Client: What is the target, and where does the binder sit?

Consultant: It is a DUF192 domain-containing protein from Clostridia, possibly one domain of a longer chain. The binder, a nanobody, sits on a patch of loops. Every structure and outcome here is computed, with no binder made or tested.

Client: The target sequence is: MKVTNLANGKTVAEKVSVAKSFLKRAKGLLFSPPLKENRGLWIEPCNAVHTFFMSYDIDVIFLSENCEVLHIIESMKPWKISKIVPESKAVLELPAGTAKRIPINIGDRFRLLSEDEQTN

The starting nanobody is: QVQLQESGGGLVQAGGSLRLSCAASGGISIFQMMAWFRQAPGKAREFAAGIVSIGGYTDYEDSVKGRFTISRDNAKNTMYLQMNSLKPEDTAVYYCAAVEGGDLREIRYRRGYDYWGKGTQVTVSS

Backbone model:
Amino acid sequence: MKVTNLANGKTVAEKVSVAKSFLKRAKGLLFSPPLKENRGLWIEPCNAVHTFFMSYDIDVIFLSENCEVLHIIESMKPWKISKIVPESKAVLELPAGTAKRIPINIGDRFRLLSEDEQTN
Amino acid sequence: QVQLQESGGGLVQAGGSLRLSCAASGGISIFQMMAWFRQAPGKAREFAAGIVSIGGYTDYEDSVKGRFTISRDNAKNTMYLQMNSLKPEDTAVYYCAAVEGGDLREIRYRRGYDYWGKGTQVTVSS
């Protein structure tokens, strides 16, 4: 899945894994290798995250049902748990620094493209 | 404005039990980490028990382990401390602490928490 920021037309991540099952959502990035550049993890439904047992920082983007950015945690350290973001329906976890580099701001809207829709 | 209120303290004989409650009011805050700290006369405030919303993770100071049980009711936004087999050494003011998001490595430290109750006295007589 590819994610783009409609506010500036820039690609947020080229290849985003999706966690929708109960087990995948509960696991998140736990025990996973570090996110590579241009990758991410989309967790749905989700309104809070944790970085327990992680060994690297991530950026965390909280999104409404309309893919609007509600809250951003930049460089979330390992061993932390976020506050609950009540209207968040999904979370996008990205390599640390991505939110500043694109950039990503509260109120931005994301567009999601499946890998099948990206085929040429 | 979020406020924490402890209840359930009092006087009890050694070997007895008490159940402390900590209720949050004044907002729609859900706390990811909550804890009980206690302060005995002439001592620093110290960690007794902590609980995290995810995974049912709990942590206990060694002297209370096996006698105290921390739990929470997310629907009531309330935390509990069941204290069994109470000893005179358990005499202290018990404080509820909470944070909306936090650092699990700081679960035992006062700086890990943003919200604090006023405390409830627990006195265990011989």
């Amino acid at each position: 899945m590819k994610v783009t920021n409609l506010a500036n037309g820039k690609t947020v991540a080229e290849k985003v894994s999706v966690a929708k099952s109960f087990l995948k959502r509960a696991k998140g990035l736990l025990f996973s290798p570090p996110l590579k550049e241009n990758r991410g993890l989309w967790i749905e439904p989700c309104n809070a995250v944790h970085t327990f047992f992680m060994s690297y920082d991530i950026d965390v983007i909280f999104l409404s049902e309309n893919c609007e950015v509600l809250h951003i945690i930049e460089s979330m350290k390992p061993w932390k748990i976020s506050k609950i973001v009540p209207e968040s329906k999904a979370v996008l976890e990205l390599p640390a620094g991505t939110a500043k580099r694109i950039p990503i701001n509260i109120g931005d809207r994301f567009r999601l493209l499946s890998e099948d829709e990206q085929t040429n | 404005q979020v406020q924490l209120q402890e209840s359930g303290g009092g006087l009890v004989q050694a070997g007895g039990s008490l159940r402390l409650s900590c209720a949050a009011s004044g907002g729609i805050s859900i706390f990811q980490m909550m804890a009980w700290f206690r302060q005995a006369p002439g001592k620093a405030r110290e960690f007794a028990a902590g609980i995290v919303s995810i995974g049912g993770y709990t942590d206990y100071e060694d002297s209370v382990k096996g006698r105290f049980t921390i739990s929470r009711d997310n629907a009531k936004n309330t935390m509990y401390l069941q204290m069994n087999s109470l000893k005179p050494e358990d005499t202290a003011v018990y404080y509820c602490a909470a944070v909306e998001g936090g650092d699990l490595r700081e679960i035992r430290y006062r700086r890990g928490y943003d919200y604090w109750g006023k405390g409830t006295q627990v006195t265990v007589s011989s």

Which residues meet?

Consultant: I number each chain sequentially, without an antibody scheme. The site spans target Ala48, His50, Phe52 and the stretch from Pro78 to Pro86. Facing it are the binder's Ile30 and Gln32 in CDR1, Ile54 in CDR2, and Gly102 through Arg105 in CDR3.

Client: What does tyrosine in place of Leu104 do?

Consultant: Predicted binding is much weaker. Leucine rests against target Phe52 and Trp79 and makes a backbone hydrogen bond with Trp79. The variant has no reliable pose, so I can only infer that tyrosine's polar tip or extra length suits this greasy spot badly.

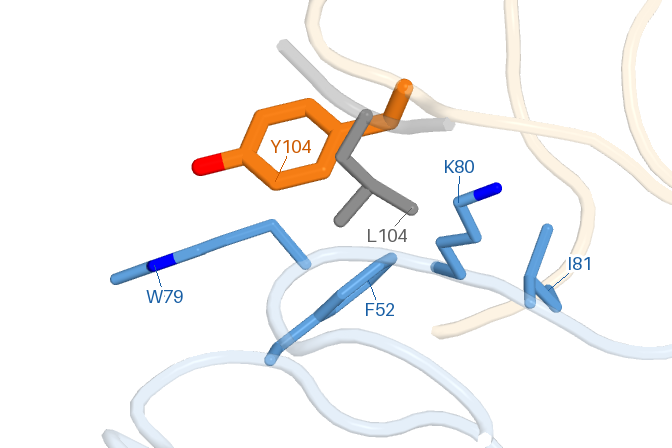
Tyrosine in place of Leu104 near target Phe52 and Trp79, with the old side chain gray, the new one orange and target residues blue. These views use one predicted model apiece and draw its polar contacts as dashes; only those that persist from model to model count as bonds in the text.

Client: And asparagine in place of Gln32?

Consultant: It comes out far behind in the prediction. Glutamine lies against target Ile81 and Ile84 and hydrogen-bonds to the Ser82 backbone. Asparagine offers the same amide on a shorter arm, which may matter, but its placement is too uncertain to tell.

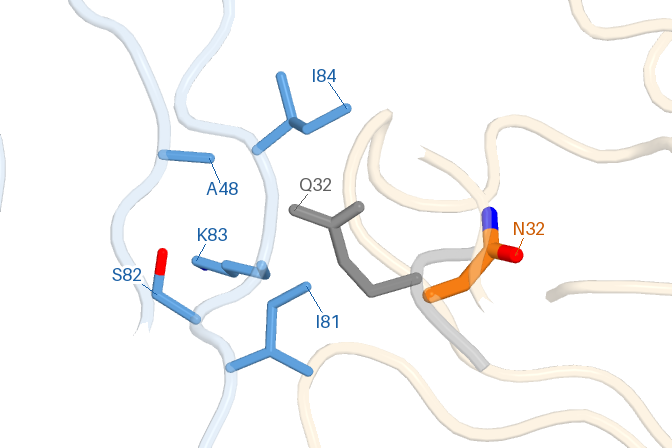
Asparagine in place of Gln32, overlaid on the earlier pose, near target Ile81, Ser82 and Ile84.

Client: Threonine in place of Ile54, with lysine in place of Gly102?

Consultant: That is a far poorer predicted binder, with no dependable pose. Ile54 touches target His50 and Ile81, while Gly102 bonds backbone to backbone with Ile81. Threonine adds polarity to a largely nonpolar contact, and lysine may crowd the close backbone approach. Either could be responsible.

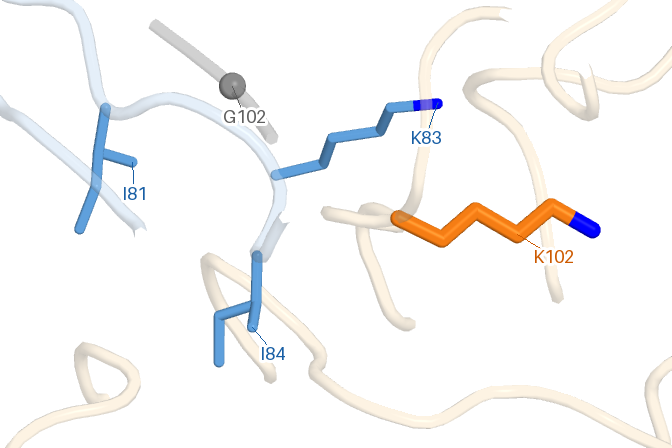
Lysine in place of Gly102, overlaid on the earlier pose, near target Ile81, Lys83 and Ile84.

Client: Phenylalanine in place of both Ile54 and Leu104?

Consultant: Predicted binding is weaker. The model cannot settle on a pose, so I cannot say what becomes of the contacts with target His50, Ile81, Phe52 and Trp79. One ring may be too bulky, but this trial cannot say which.

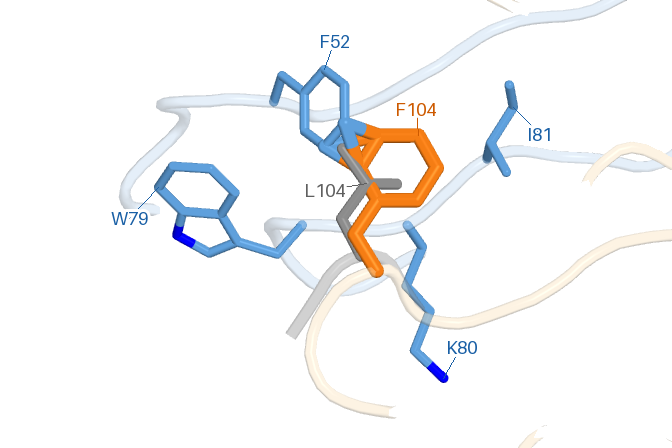
Phenylalanine in place of Leu104, near target Phe52 and Trp79.

Client: What about phenylalanine in place of Leu104, with arginine in place of Ile107 in CDR3?

Consultant: This pair comes out ahead in the prediction, and both carry forward. Phe104 keeps leucine's contacts and backbone bond, and binder Ile54 now also reaches target Phe52. Position 107 makes no lasting contact before or after. A nonpolar ring plausibly suits target Phe52 and Trp79, though the credit cannot be divided. It also suggests Phe54 was the previous trial's problem.

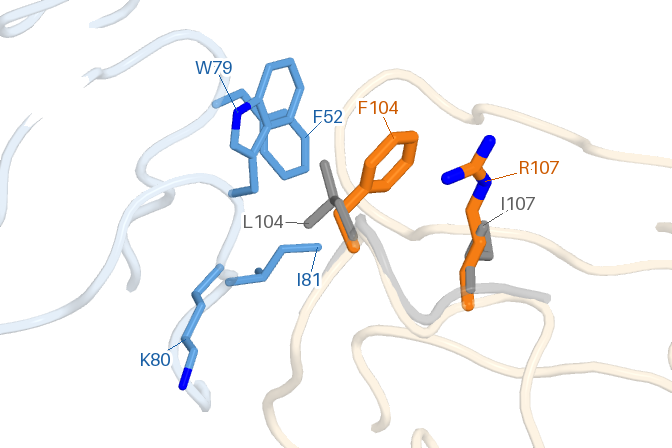
Phenylalanine in place of Leu104 and arginine in place of Ile107, with target Phe52 and Trp79.

Client: Tryptophan in place of Asp103?

Consultant: It is expected to be a much weaker binder than the best design so far. Aspartate sits against target Lys80, where a negative charge is a natural partner. Tryptophan trades that charge for bulk, and no trustworthy pose emerges.

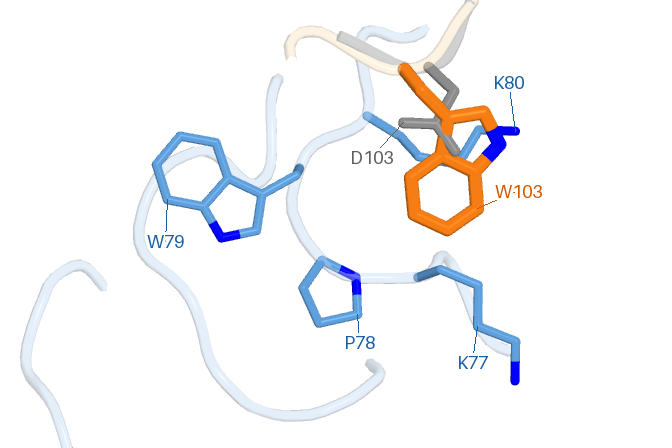
Tryptophan in place of Asp103, near target Trp79 and Lys80.

Client: Valine in place of Ile54?

Consultant: Predicted binding is stronger, so valine stays. It touches target His50, Phe52 and Ile81, just as isoleucine does, while binder Gln32 loses contact with target Ile84. Those contacts do not explain the gain; perhaps the smaller side chain fits more comfortably.

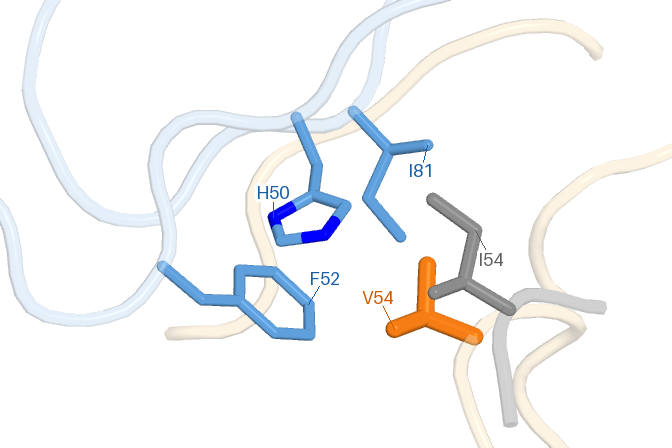
Valine in place of Ile54, with target His50, Phe52 and Ile81.

Client: Isoleucine in place of the binder's Val52 in CDR2, with glutamate in place of Asp103?

Consultant: The pair falls far behind in the prediction. Val52 only grazes target Phe52 and Ile81, whereas isoleucine presses on Ile81. Glutamate still meets target Lys80. Binder Gln32 picks up target Lys83 and Ile84, but Val54 loses target Phe52. The longer side chains may shift the fit, and added contacts need not improve it.

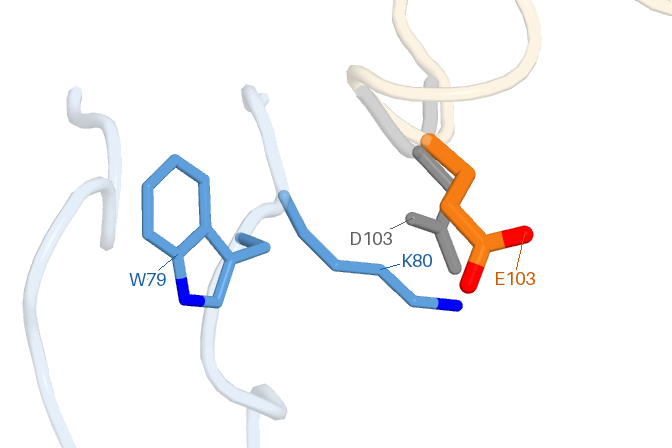
Glutamate in place of Asp103, near target Trp79 and Lys80.

Client: Tyrosine in place of Gln32, with histidine in place of Val54?

Consultant: This is a much poorer predicted binder, without a credible pose. Rings replace both the amide that bonds to target Ser82 and the compact group against His50, Phe52 and Ile81. Crowding at either position is plausible.

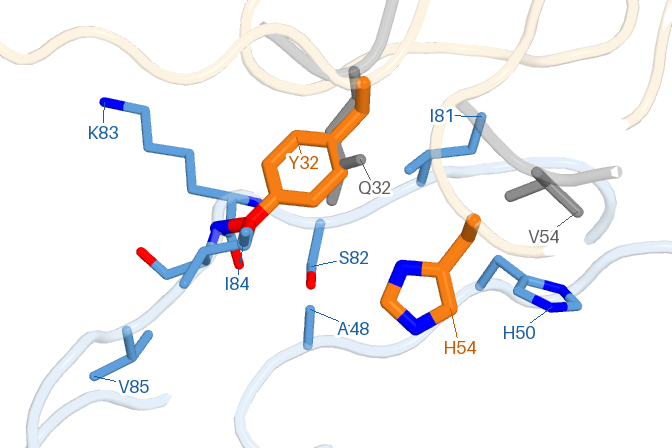
Tyrosine in place of Gln32 and histidine in place of Val54, near target His50, Ile81 and Ser82.

Client: How does asparagine in place of Gln32 fare in the best design so far?

Consultant: Predicted binding is again much weaker. Asparagine keeps target Ile81 and the Ser82 hydrogen bond, and adds Ile84. Binder Val52 now leans on Ile81, but Val54 trades target Phe52 and Ile81 for Ala48 and Val49. My inference is that the shorter arm makes its bond by pulling the binder out of position.

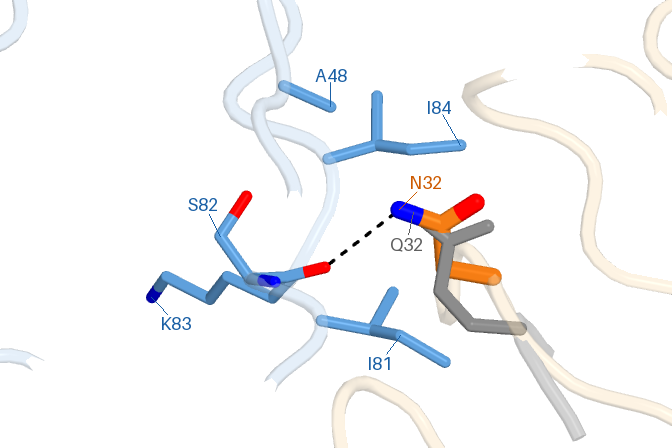
Asparagine in place of Gln32, near target Ala48, Ile81, Ser82 and Ile84.

Client: Aspartate in place of Gly102, with tryptophan in place of Phe104?

Consultant: Expect a far weaker binder. Both original residues make backbone bonds, to target Ile81 and Trp79 respectively, and the variant cannot be placed reliably. A side chain at 102 or a larger ring at 104 could disturb that pairing.

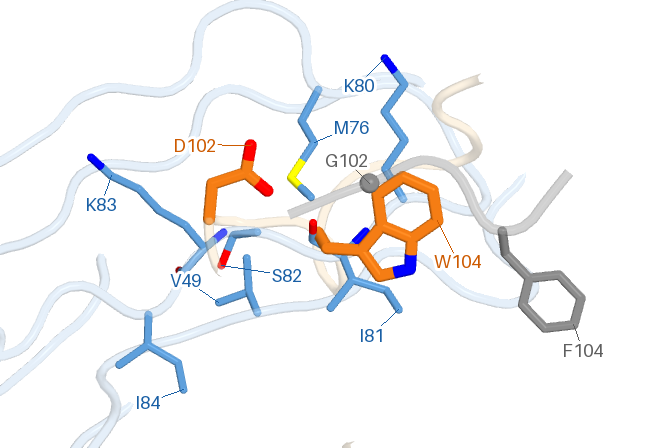
Aspartate in place of Gly102 and tryptophan in place of Phe104, overlaid on the earlier pose, near target Lys80 and Ile81.

Client: Glutamate in place of Arg111, in CDR3?

Consultant: Predicted binding is essentially unchanged, and arginine stays. Neither residue holds a contact with the target, which probably explains why reversing the charge matters so little.

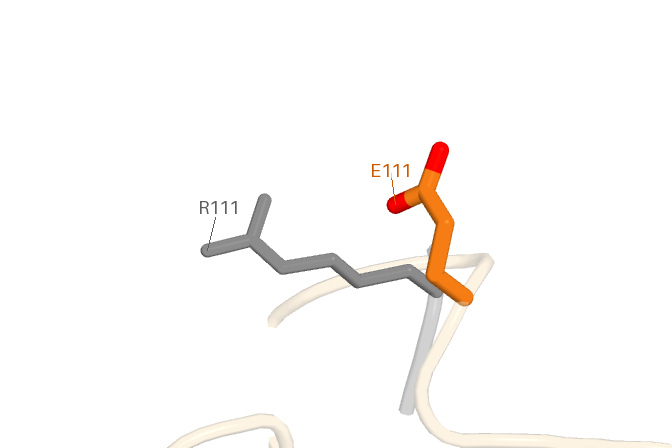
Glutamate in place of Arg111, with no target residue close enough to draw.

Client: Tryptophan in place of Ser29, with arginine in place of Ile30?

Consultant: That gives a better predicted binder, and both substitutions are kept. Serine has no stable contact, but tryptophan lies against target Ile84 and Pro86. Arginine gives up isoleucine's contact with Ile84. A broad ring covering two nonpolar residues is the likely benefit, although neither substitution is tried alone.

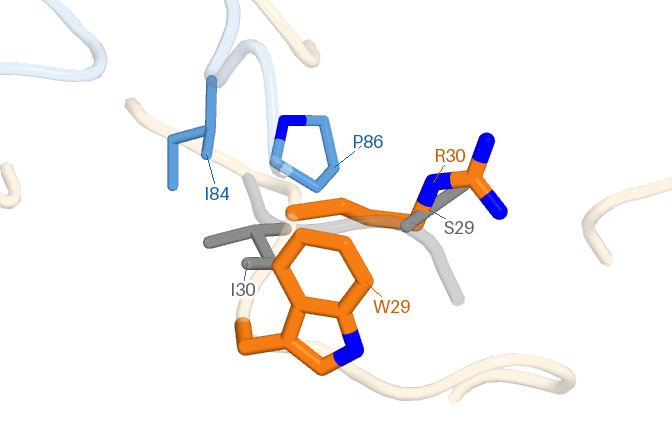
Tryptophan in place of Ser29 and arginine in place of Ile30, near target Ile84 and Pro86, with the old binder overlaid on the new pose.

Client: Asparagine in place of Gln32, with isoleucine in place of Met33 beside it?

Consultant: It comes out far behind in the prediction. Asparagine keeps target Ile81 and the Ser82 bond and adds Ile84, while isoleucine firms up methionine's faint touch on Ile81. Yet binder Val54 again loses target Phe52, echoing the shift with asparagine alone.

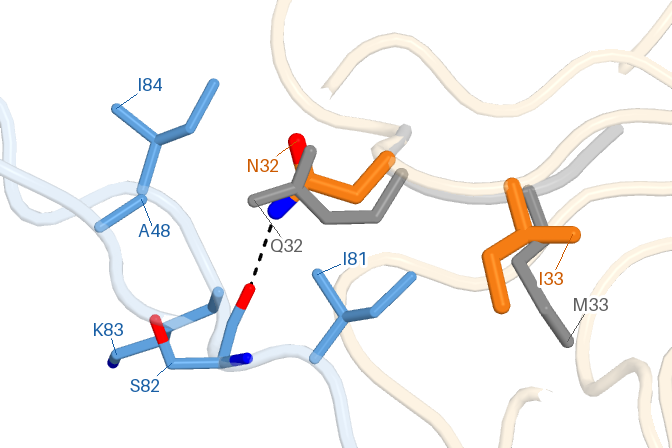
Asparagine in place of Gln32 and isoleucine in place of Met33, near target Ile81, Ser82 and Ile84.

Client: Threonine in place of the binder's Val52, with lysine in place of Arg105?

Consultant: Predicted binding is weaker. Threonine still brushes target Ile81 but no longer Phe52, and lysine rests on target Trp79 as arginine does. The contacts say little. Arginine's flat end may suit that ring better, or threonine may be too polar.

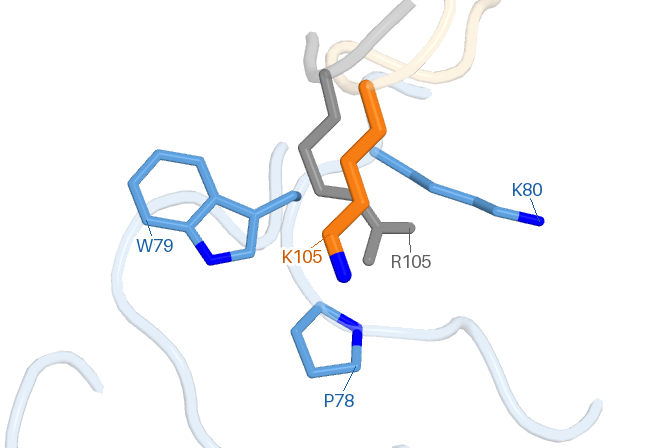
Lysine in place of Arg105, near target Pro78, Trp79 and Lys80.

Client: Which design is best overall?

Consultant: The one carrying Trp29, Arg30, Val54, Phe104 and Arg107. It is expected to be a much stronger binder than the start, with a confidently modelled interface.

Its sequence is: QVQLQESGGGLVQAGGSLRLSCAASGGIWRFQMMAWFRQAPGKAREFAAGIVSVGGYTDYEDSVKGRFTISRDNAKNTMYLQMNSLKPEDTAVYYCAAVEGGDFRERRYRRGYDYWGKGTQVTVSS

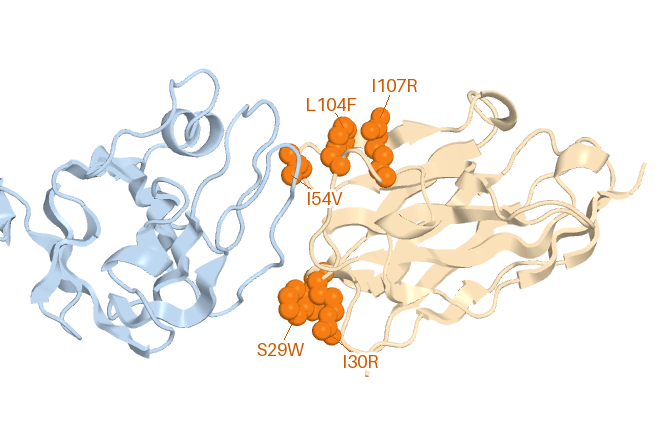
The final complex, target pale blue and binder pale orange, with side chains that differ from the start as orange spheres.

Client: So what does this target want?

Consultant: The predictions favor a CDR3 that pairs backbone to backbone with target Trp79 and Ile81. That means glycine at 102, aspartate at 103 beside target Lys80, phenylalanine at 104 against target Phe52 and Trp79, and arginine at 105 on Trp79. They also favor compact, nonpolar valine at 54, glutamine's full reach from 32 to target Ser82, and tryptophan at 29 over target Ile84 and Pro86.

They argue against asparagine at 32, tyrosine at 104 and tryptophan at 103. On evidence from paired substitutions only, avoid rings at 32 or 54, charged side chains at 102, tryptophan at 104 and replacing the binder's Val52.